Side-chain swaps in a minibinder against an archaeal DNA-binding protein

The target is a DNA-binding protein from Archaea: MDLDRFADDAPADDAPGDGRVCVVATQPETFQRCRDGYYPAPRSYDRTRAAFDYMAFYRTAPVSAVTHYARVTDRVEQRRGRPGPLDEADWKALIDPFSEESVVVVFEFDEPVPLESPVESTGDAVRGAWYCSVSDLRTAGTLSALADRAET

The starting minibinder is: QRRVNILKVFGSEEELLAGAALFQKPGLPPSPERDEAIKILRRAIFALSQGKEFPEENVETLIKIHEKSKVLTPEEKAFLARVRKRASQ

Backbone model:
Amino acid sequence: MDLDRFADDAPADDAPGDGRVCVVATQPETFQRCRDGYYPAPRSYDRTRAAFDYMAFYRTAPVSAVTHYARVTDRVEQRRGRPGPLDEADWKALIDPFSEESVVVVFEFDEPVPLESPVESTGDAVRGAWYCSVSDLRTAGTLSALADRAET
Amino acid sequence: QRRVNILKVFGSEEELLAGAALFQKPGLPPSPERDEAIKILRRAIFALSQGKEFPEENVETLIKIHEKSKVLTPEEKAFLARVRKRASQ
Repeated sequence: MDLDRFADDAPADDAPGDGRVCVVATQPETFQRCRDGYYPAPRSYDRTRAAFDYMAFYRTAPVSAVTHYARVTDRVEQRRGRPGPLDEADWKALIDPFSEESVVVVFEFDEPVPLESPVESTGDAVRGAWYCSVSDLRTAGTLSALADRAET
Repeated sequence: QRRVNILKVFGSEEELLAGAALFQKPGLPPSPERDEAIKILRRAIFALSQGKEFPEENVETLIKIHEKSKVLTPEEKAFLARVRKRASQ
């Protein structure tokens, strides 16, 4: 029997408001890997070179909201077929649908923190990477308001 | 305001997400009942992510939708029937 998280065990939302955030879209399988503590991106993606302290996760329908963020603890470069955070099944699931590249950067995190106020879409979505502050995540209210404050 | 445990009502996060997807399935005709159910299910997803319970009134509304609606698919009705059964336990 697996241990399930109880509702009152969620980690606290206490990151500094001036923390730098990279917001990315995640499909369900990718978001599950974020809960497991990592997110891979092809090396050519701008986010692998950008400076930030946290990643925040927009979850696609039916959620359609940014619900969590996580403190980045490491960035690990991996070439396919070499030892690293991803095995071949991970590569096929997380990278192959989006890219033919053979090198990724894997961001590693502490346990993701749920936002007190999820940043909901009203018909829009995150595409690529958006850069903002933790304060922006907490105060935007809607995804379109976050987009207005964020840099792309 | 009385609050209820989300997992008691919906069974699991996986089941809650699957239910929310049923009400958002492409091609379904919009209706006030479907729109309200989607809203409530999204609120439950958010509350669960935050480690919180949510208002019992939301469950009561889902049960009323189950009992009154003429427009829901068999799959949507089956999902709401399970919610009603769990809520009565």

Every structure and binding outcome here is a prediction from a computed model, not a measurement.

The first mutant, Ala21→Val/Ile45→Leu/Phe46→Ile, is predicted to bind more weakly than its parent, the starting design. Val21 only grazes target Pro62, against which alanine packed, while Leu45 reaches that proline as well as target Val63. Ile46 covers the same target patch as phenylalanine: Ala65, Thr67, Pro118 and Glu120. Some contacts form elsewhere, but binder Glu13 loses its salt bridges to target Arg35 and Arg59, and binder Arg42 its hydrogen bond to the Pro62 backbone. These polar losses may outweigh the gains.

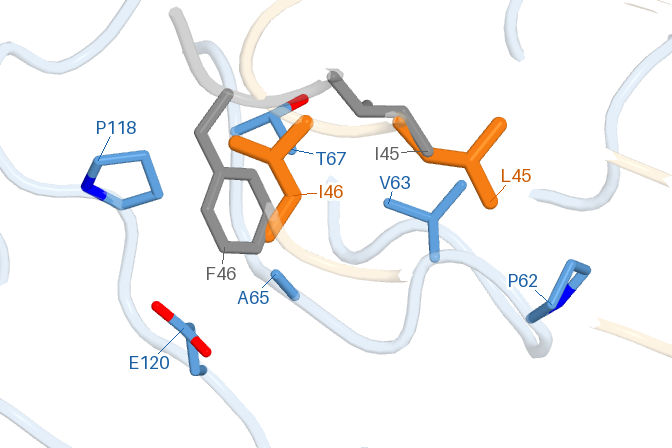
Phe46→Ile and Ile45→Leu near target Pro62, Val63, Thr67 and Pro118, with old side chains gray, new ones orange and target residues blue. Only one of the repeated predictions is pictured each time, with dashes for its possible hydrogen bonds; the text goes by what most predictions agree on, which may be fewer bonds.

Ala20→Leu/Ile45→Thr/Phe46→Tyr is predicted to be strongly deleterious, and no reliable bound arrangement emerges. In the parent, Ala20 rests against target Pro62 and Ile45 against target Val63. Leucine may crowd the proline, while the other swaps bring hydroxyl groups into places held by nonpolar side chains.

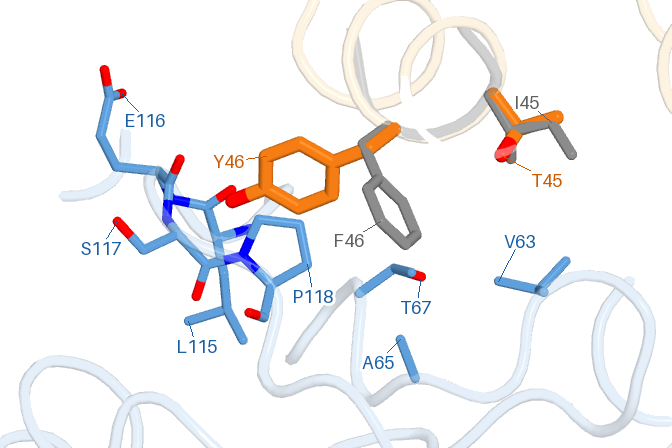
Phe46→Tyr and Ile45→Thr overlaid on the parent's pose, beside target Val63, Thr67 and Pro118.

Glu13→Asp/Phe46→Arg comes out far behind in the prediction, with its placement uncertain. Aspartate keeps the charge but has less reach toward target Arg35 and Arg59, and arginine puts a flexible, charged chain where a flat ring packed. Either could be responsible.

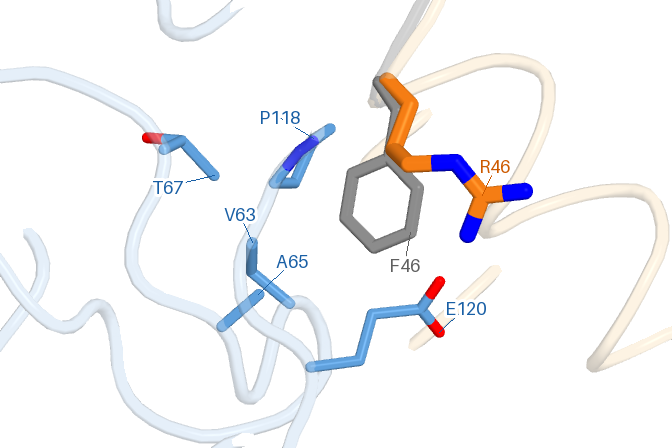
Phe46→Arg on the parent's pose, facing target Ala65, Thr67, Pro118 and Glu120.

Ser49→Asp/Lys52→Arg is predicted to weaken binding greatly. The parent's Ser49, in helix 3, lightly touches target Arg59, His68 and Pro114, and its loop residue Lys52 forms a salt bridge with target Glu116. Both new charges look compatible with these neighbors, so the old contacts do not explain the result, and there is no dependable new complex to inspect.

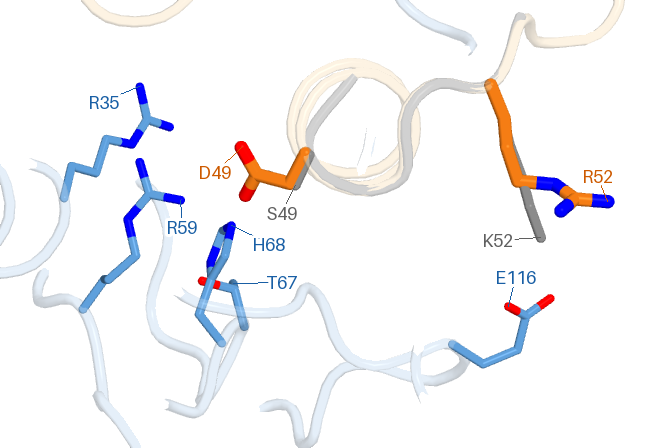
Ser49→Asp and Lys52→Arg on the parent's pose, with target Arg35, Arg59, His68 and Glu116.

Arg42→Lys/Gly51→Asn is predicted to bind much more tightly and becomes the parent. In helix 3, Lys42 keeps arginine's salt bridge to target Glu120 and its hydrogen bond to the target backbone at Val63, but not the one at Pro62. In the loop, Gly51 brushed target Ala7, whereas Asn51 brushes Asp9 and Ala10. These modest differences hardly explain so large a gain; lysine may fit better, or replacing glycine may steady the loop.

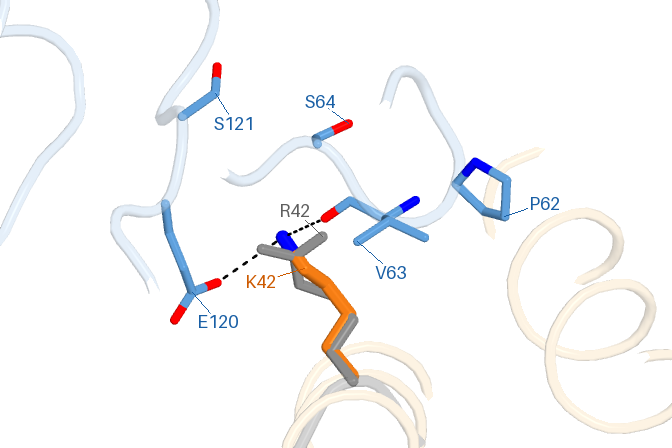
Arg42→Lys beside target Pro62, Val63 and Glu120.

Against this new parent, Glu13→Trp/Gln24→Ile/Glu53→Lys is predicted to be very harmful, leaving the binding mode unresolved. Binder Glu53 has no persistent target contact, so suspicion falls on the helix 2 swaps. Tryptophan cannot form Glu13's salt bridges, and isoleucine's side chain cannot replace Gln24's hydrogen bond to the backbone of target Pro62.

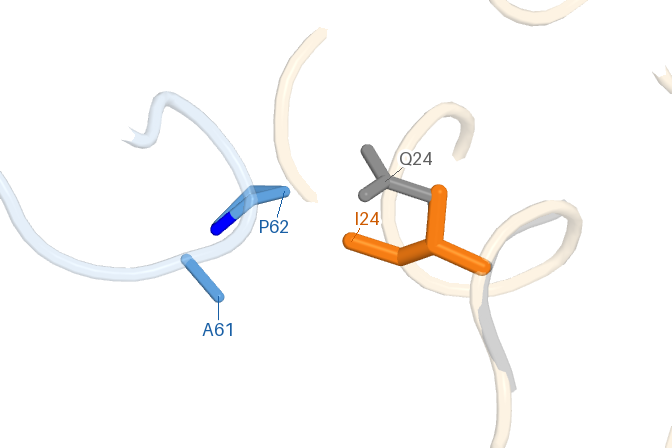
Gln24→Ile overlaid on the parent's pose, next to target Ala61 and Pro62.

Arg3→His/Lys52→His falls far behind in the prediction and cannot be placed reliably. Binder Arg3 makes no lasting contact with the target. At position 52, histidine is shorter than lysine and mostly uncharged, making it a poorer partner for target Glu116, though that need not be the cause.

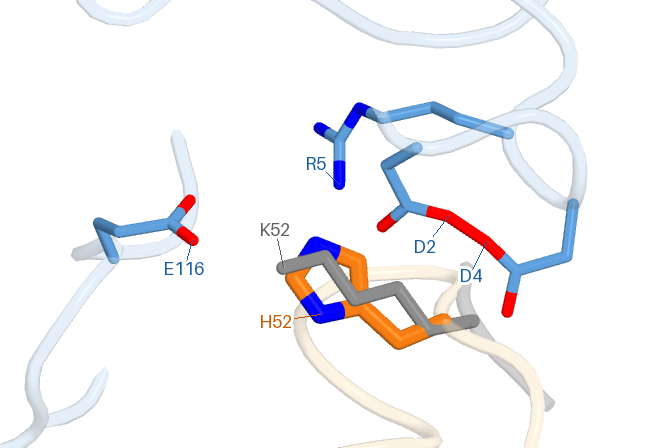
Lys52→His on the parent's pose, with target Asp2, Asp4, Arg5 and Glu116.

Glu13→Tyr/Ile45→Ser is predicted to bind far more weakly, with no well-defined complex. Tyrosine removes the negative charge facing target Arg35 and Arg59, and serine offers little nonpolar surface to target Val63. Both losses plausibly contribute.

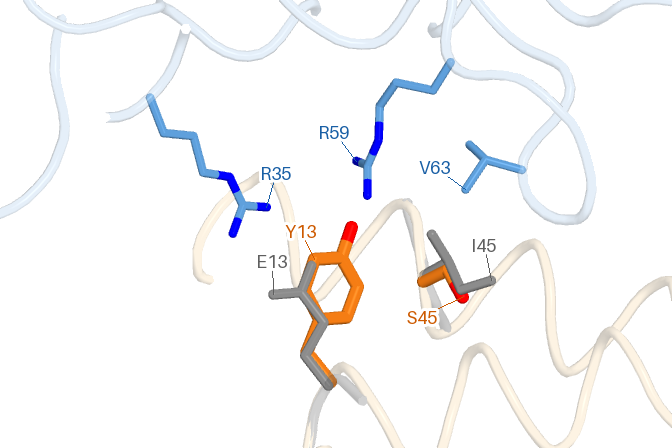
Glu13→Tyr and Ile45→Ser on the parent's pose, near target Arg35, Arg59 and Val63.

Glu13→Gln/Gln24→Ile is also predicted to be strongly deleterious, and its position on the target is uncertain. Glutamine nearly matches glutamate in shape, which suggests that charge matters at binder position 13. However, losing the Gln24 amide could equally account for the drop.

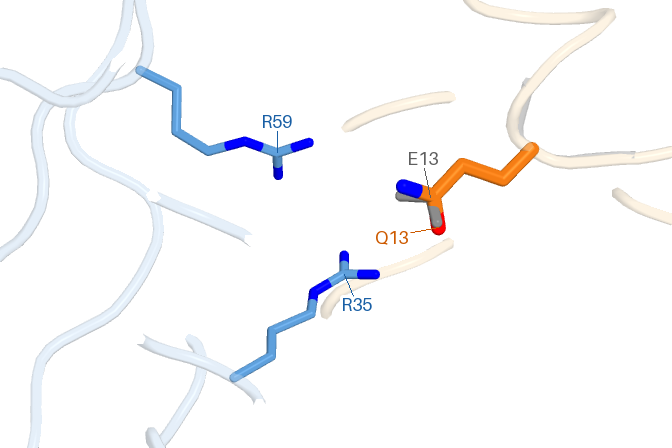
Glu13→Gln on the parent's pose, opposite target Arg35 and Arg59.

Phe54→Leu/Glu56→Lys/Pro74→Asp is predicted to be beneficial, and all three swaps are carried forward. They lie in a loop, helix 4 and helix 5, respectively, and none holds a target contact before or after. Contacts therefore offer no explanation, although an effect on the binder's own fold is possible.

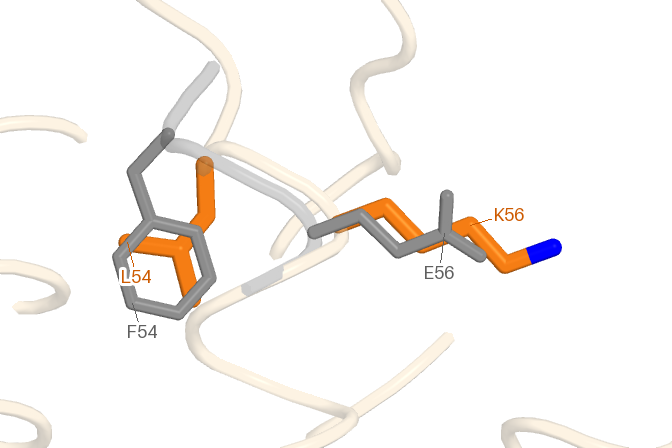
Phe54→Leu and Glu56→Lys, with no target residue near enough to draw.

Ile45→Met/Phe46→Met/Ser49→Gln is predicted to weaken binding sharply and yields no trustworthy pose. In the current parent, Ile45 and Ser49 only skim the target, whereas Phe46 still lies against its patch. Losing that rigid ring is a likely cause, though three flexible chains on one face of helix 3 may also be hard to accommodate.

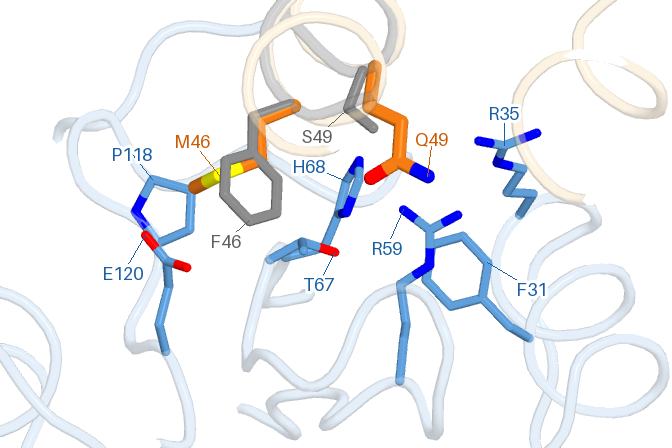
Phe46→Met and Ser49→Gln on the parent's pose, among target Arg35, Arg59, Thr67 and Pro118.

Lys42→Thr/Phe46→Tyr/Glu53→Ala comes out far behind in the prediction, without a settled binding mode. Threonine is uncharged and probably too short to reproduce lysine's links to target Val63 and Glu120. Tyrosine adds a hydroxyl in the same region and may compound the loss, while the alanine swap removes no steady contact.

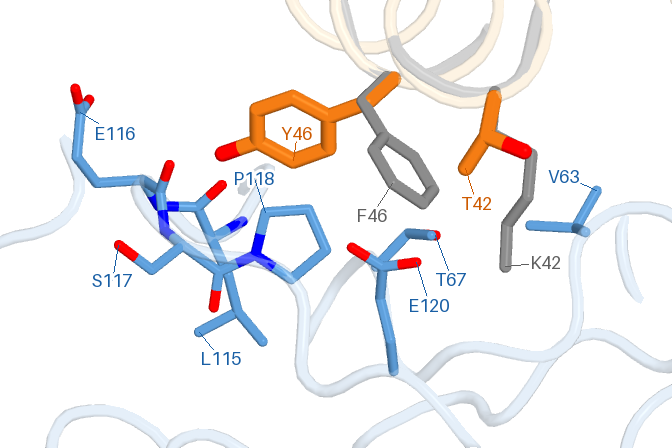
Phe46→Tyr and Lys42→Thr overlaid on the parent's pose, with target Val63, Pro118 and Glu120.

Arg43→Lys/Ser49→Asp is predicted to strengthen binding and becomes the parent. Where serine made only glancing contact, Asp49 forms salt bridges with target Arg35 and Arg59 and packs against target His68. Binder position 43 has no steady contact either way, so aspartate is the likelier contributor, although it is not tested alone. The gain comes despite the loss of binder Lys52's bridge to target Glu116. Asp49 fared badly alongside Arg52 in an earlier parent, showing how companion swaps or background can obscure a promising change.

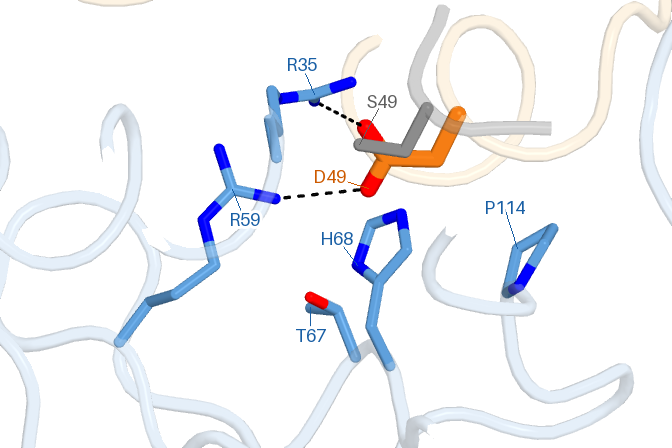
Ser49→Asp with target Arg35, Arg59, His68 and Pro114.

Ala21→Met/Lys42→Arg/Asn51→Val is predicted to be very harmful, and the binder shifts on the target. Met21 still meets target Pro62, but Arg42 makes neither of lysine's polar links and merely grazes target Glu120. Val51 loses the packing that Asn51 now makes against target Ala10. Since arginine made those links in the starting design, their loss may reflect the shifted pose more than the side chain itself.

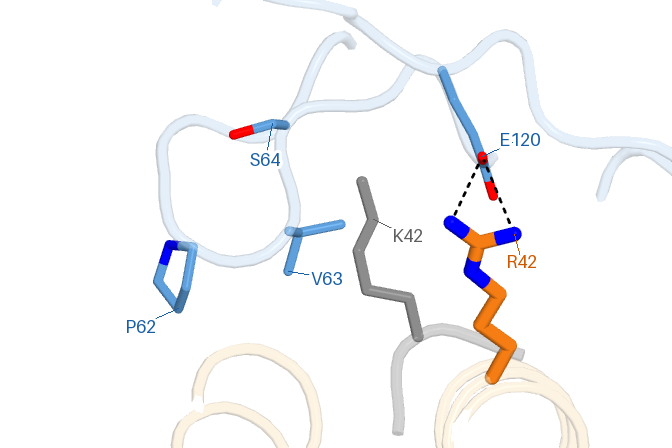
Lys42→Arg near target Pro62, Val63, Ser64 and Glu120.

Ala21→Phe/Asp49→Ser/Asn51→Val is predicted to bind much more weakly, with no convincing placement. Serine cannot form Asp49's salt bridges, but earlier parents docked with it, so the other swaps probably contribute. Phenylalanine may be too bulky beside target Pro62, and valine may suit the loop near target Ala10 poorly.

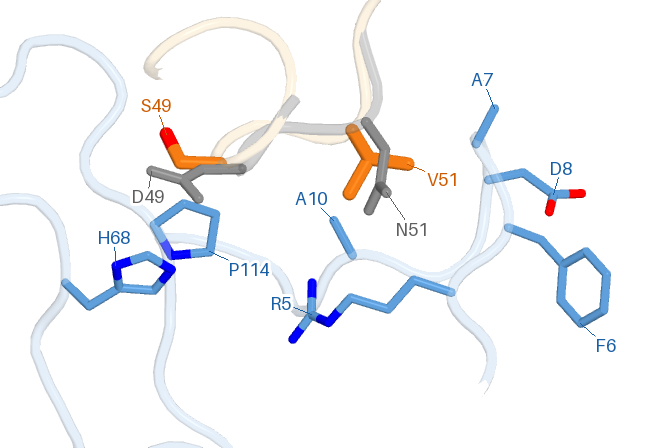
Asp49→Ser and Asn51→Val on the parent's pose, near target Ala7, Ala10, His68 and Pro114.

Phe46→Tyr/Gln50→Met is predicted to be deleterious, so the parent stays. Tyr46 keeps the ring's packing and adds hydrogen bonds to target Glu120 and the Val63 backbone, but binder Lys42 loses its links to those same partners, suggesting competition. Met50 packs against target Pro114 and Glu116 but gives up glutamine's hydrogen bonds to the target backbone at Leu115 and Glu116. The new contacts apparently do not repay the lost ones.

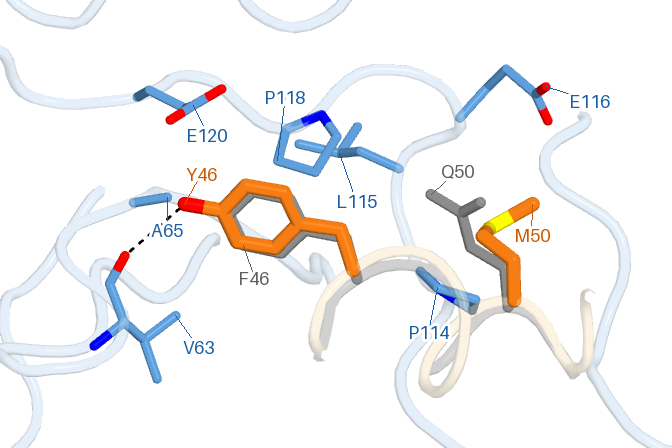
Phe46→Tyr and Gln50→Met with target Val63, Pro114, Leu115, Glu116 and Glu120.

The best design carries Arg42→Lys/Arg43→Lys/Ser49→Asp/Gly51→Asn/Phe54→Leu/Glu56→Lys/Pro74→Asp. Its interface is modeled with confidence, and it is predicted to bind far more tightly than the starting design.

Its sequence is: QRRVNILKVFGSEEELLAGAALFQKPGLPPSPERDEAIKILKKAIFALDQNKELPKENVETLIKIHEKSKVLTDEEKAFLARVRKRASQ

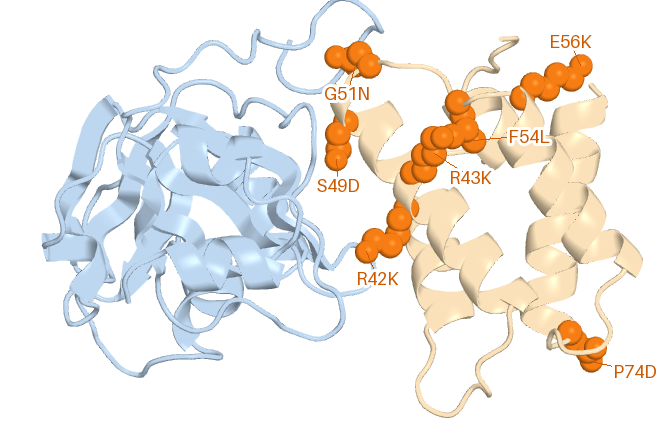
The whole final complex, with the target pale blue, the binder pale orange and side chains that differ from the start as orange spheres.

Against this target, the predictions favor an interface built on binder helices 2 and 3. Helix 3 supplies Lys42 for target Glu120 and the Val63 backbone, the nonpolar ring of Phe46 for the patch around target Thr67 and Pro118, and the Gln50 amide for the target backbone at Leu115 and Glu116. Acidic side chains suit the target's arginines, with binder Asp49 pairing with Arg35 and Arg59, and binder Glu13 with Arg35. Helix 2 meets target Pro62 through small Ala20 and Ala21 and hydrogen-bonding Gln24, while binder Asn51 rests against target Ala10.

The predictions disfavor bulk at binder positions 20 and 21, replacement of Glu13 or Phe46 even by close relatives, and nonpolar substitutes for the amides at 24, 50 and 51. Because every mutant combines swaps, each of these preferences remains an inference about a residue in its context.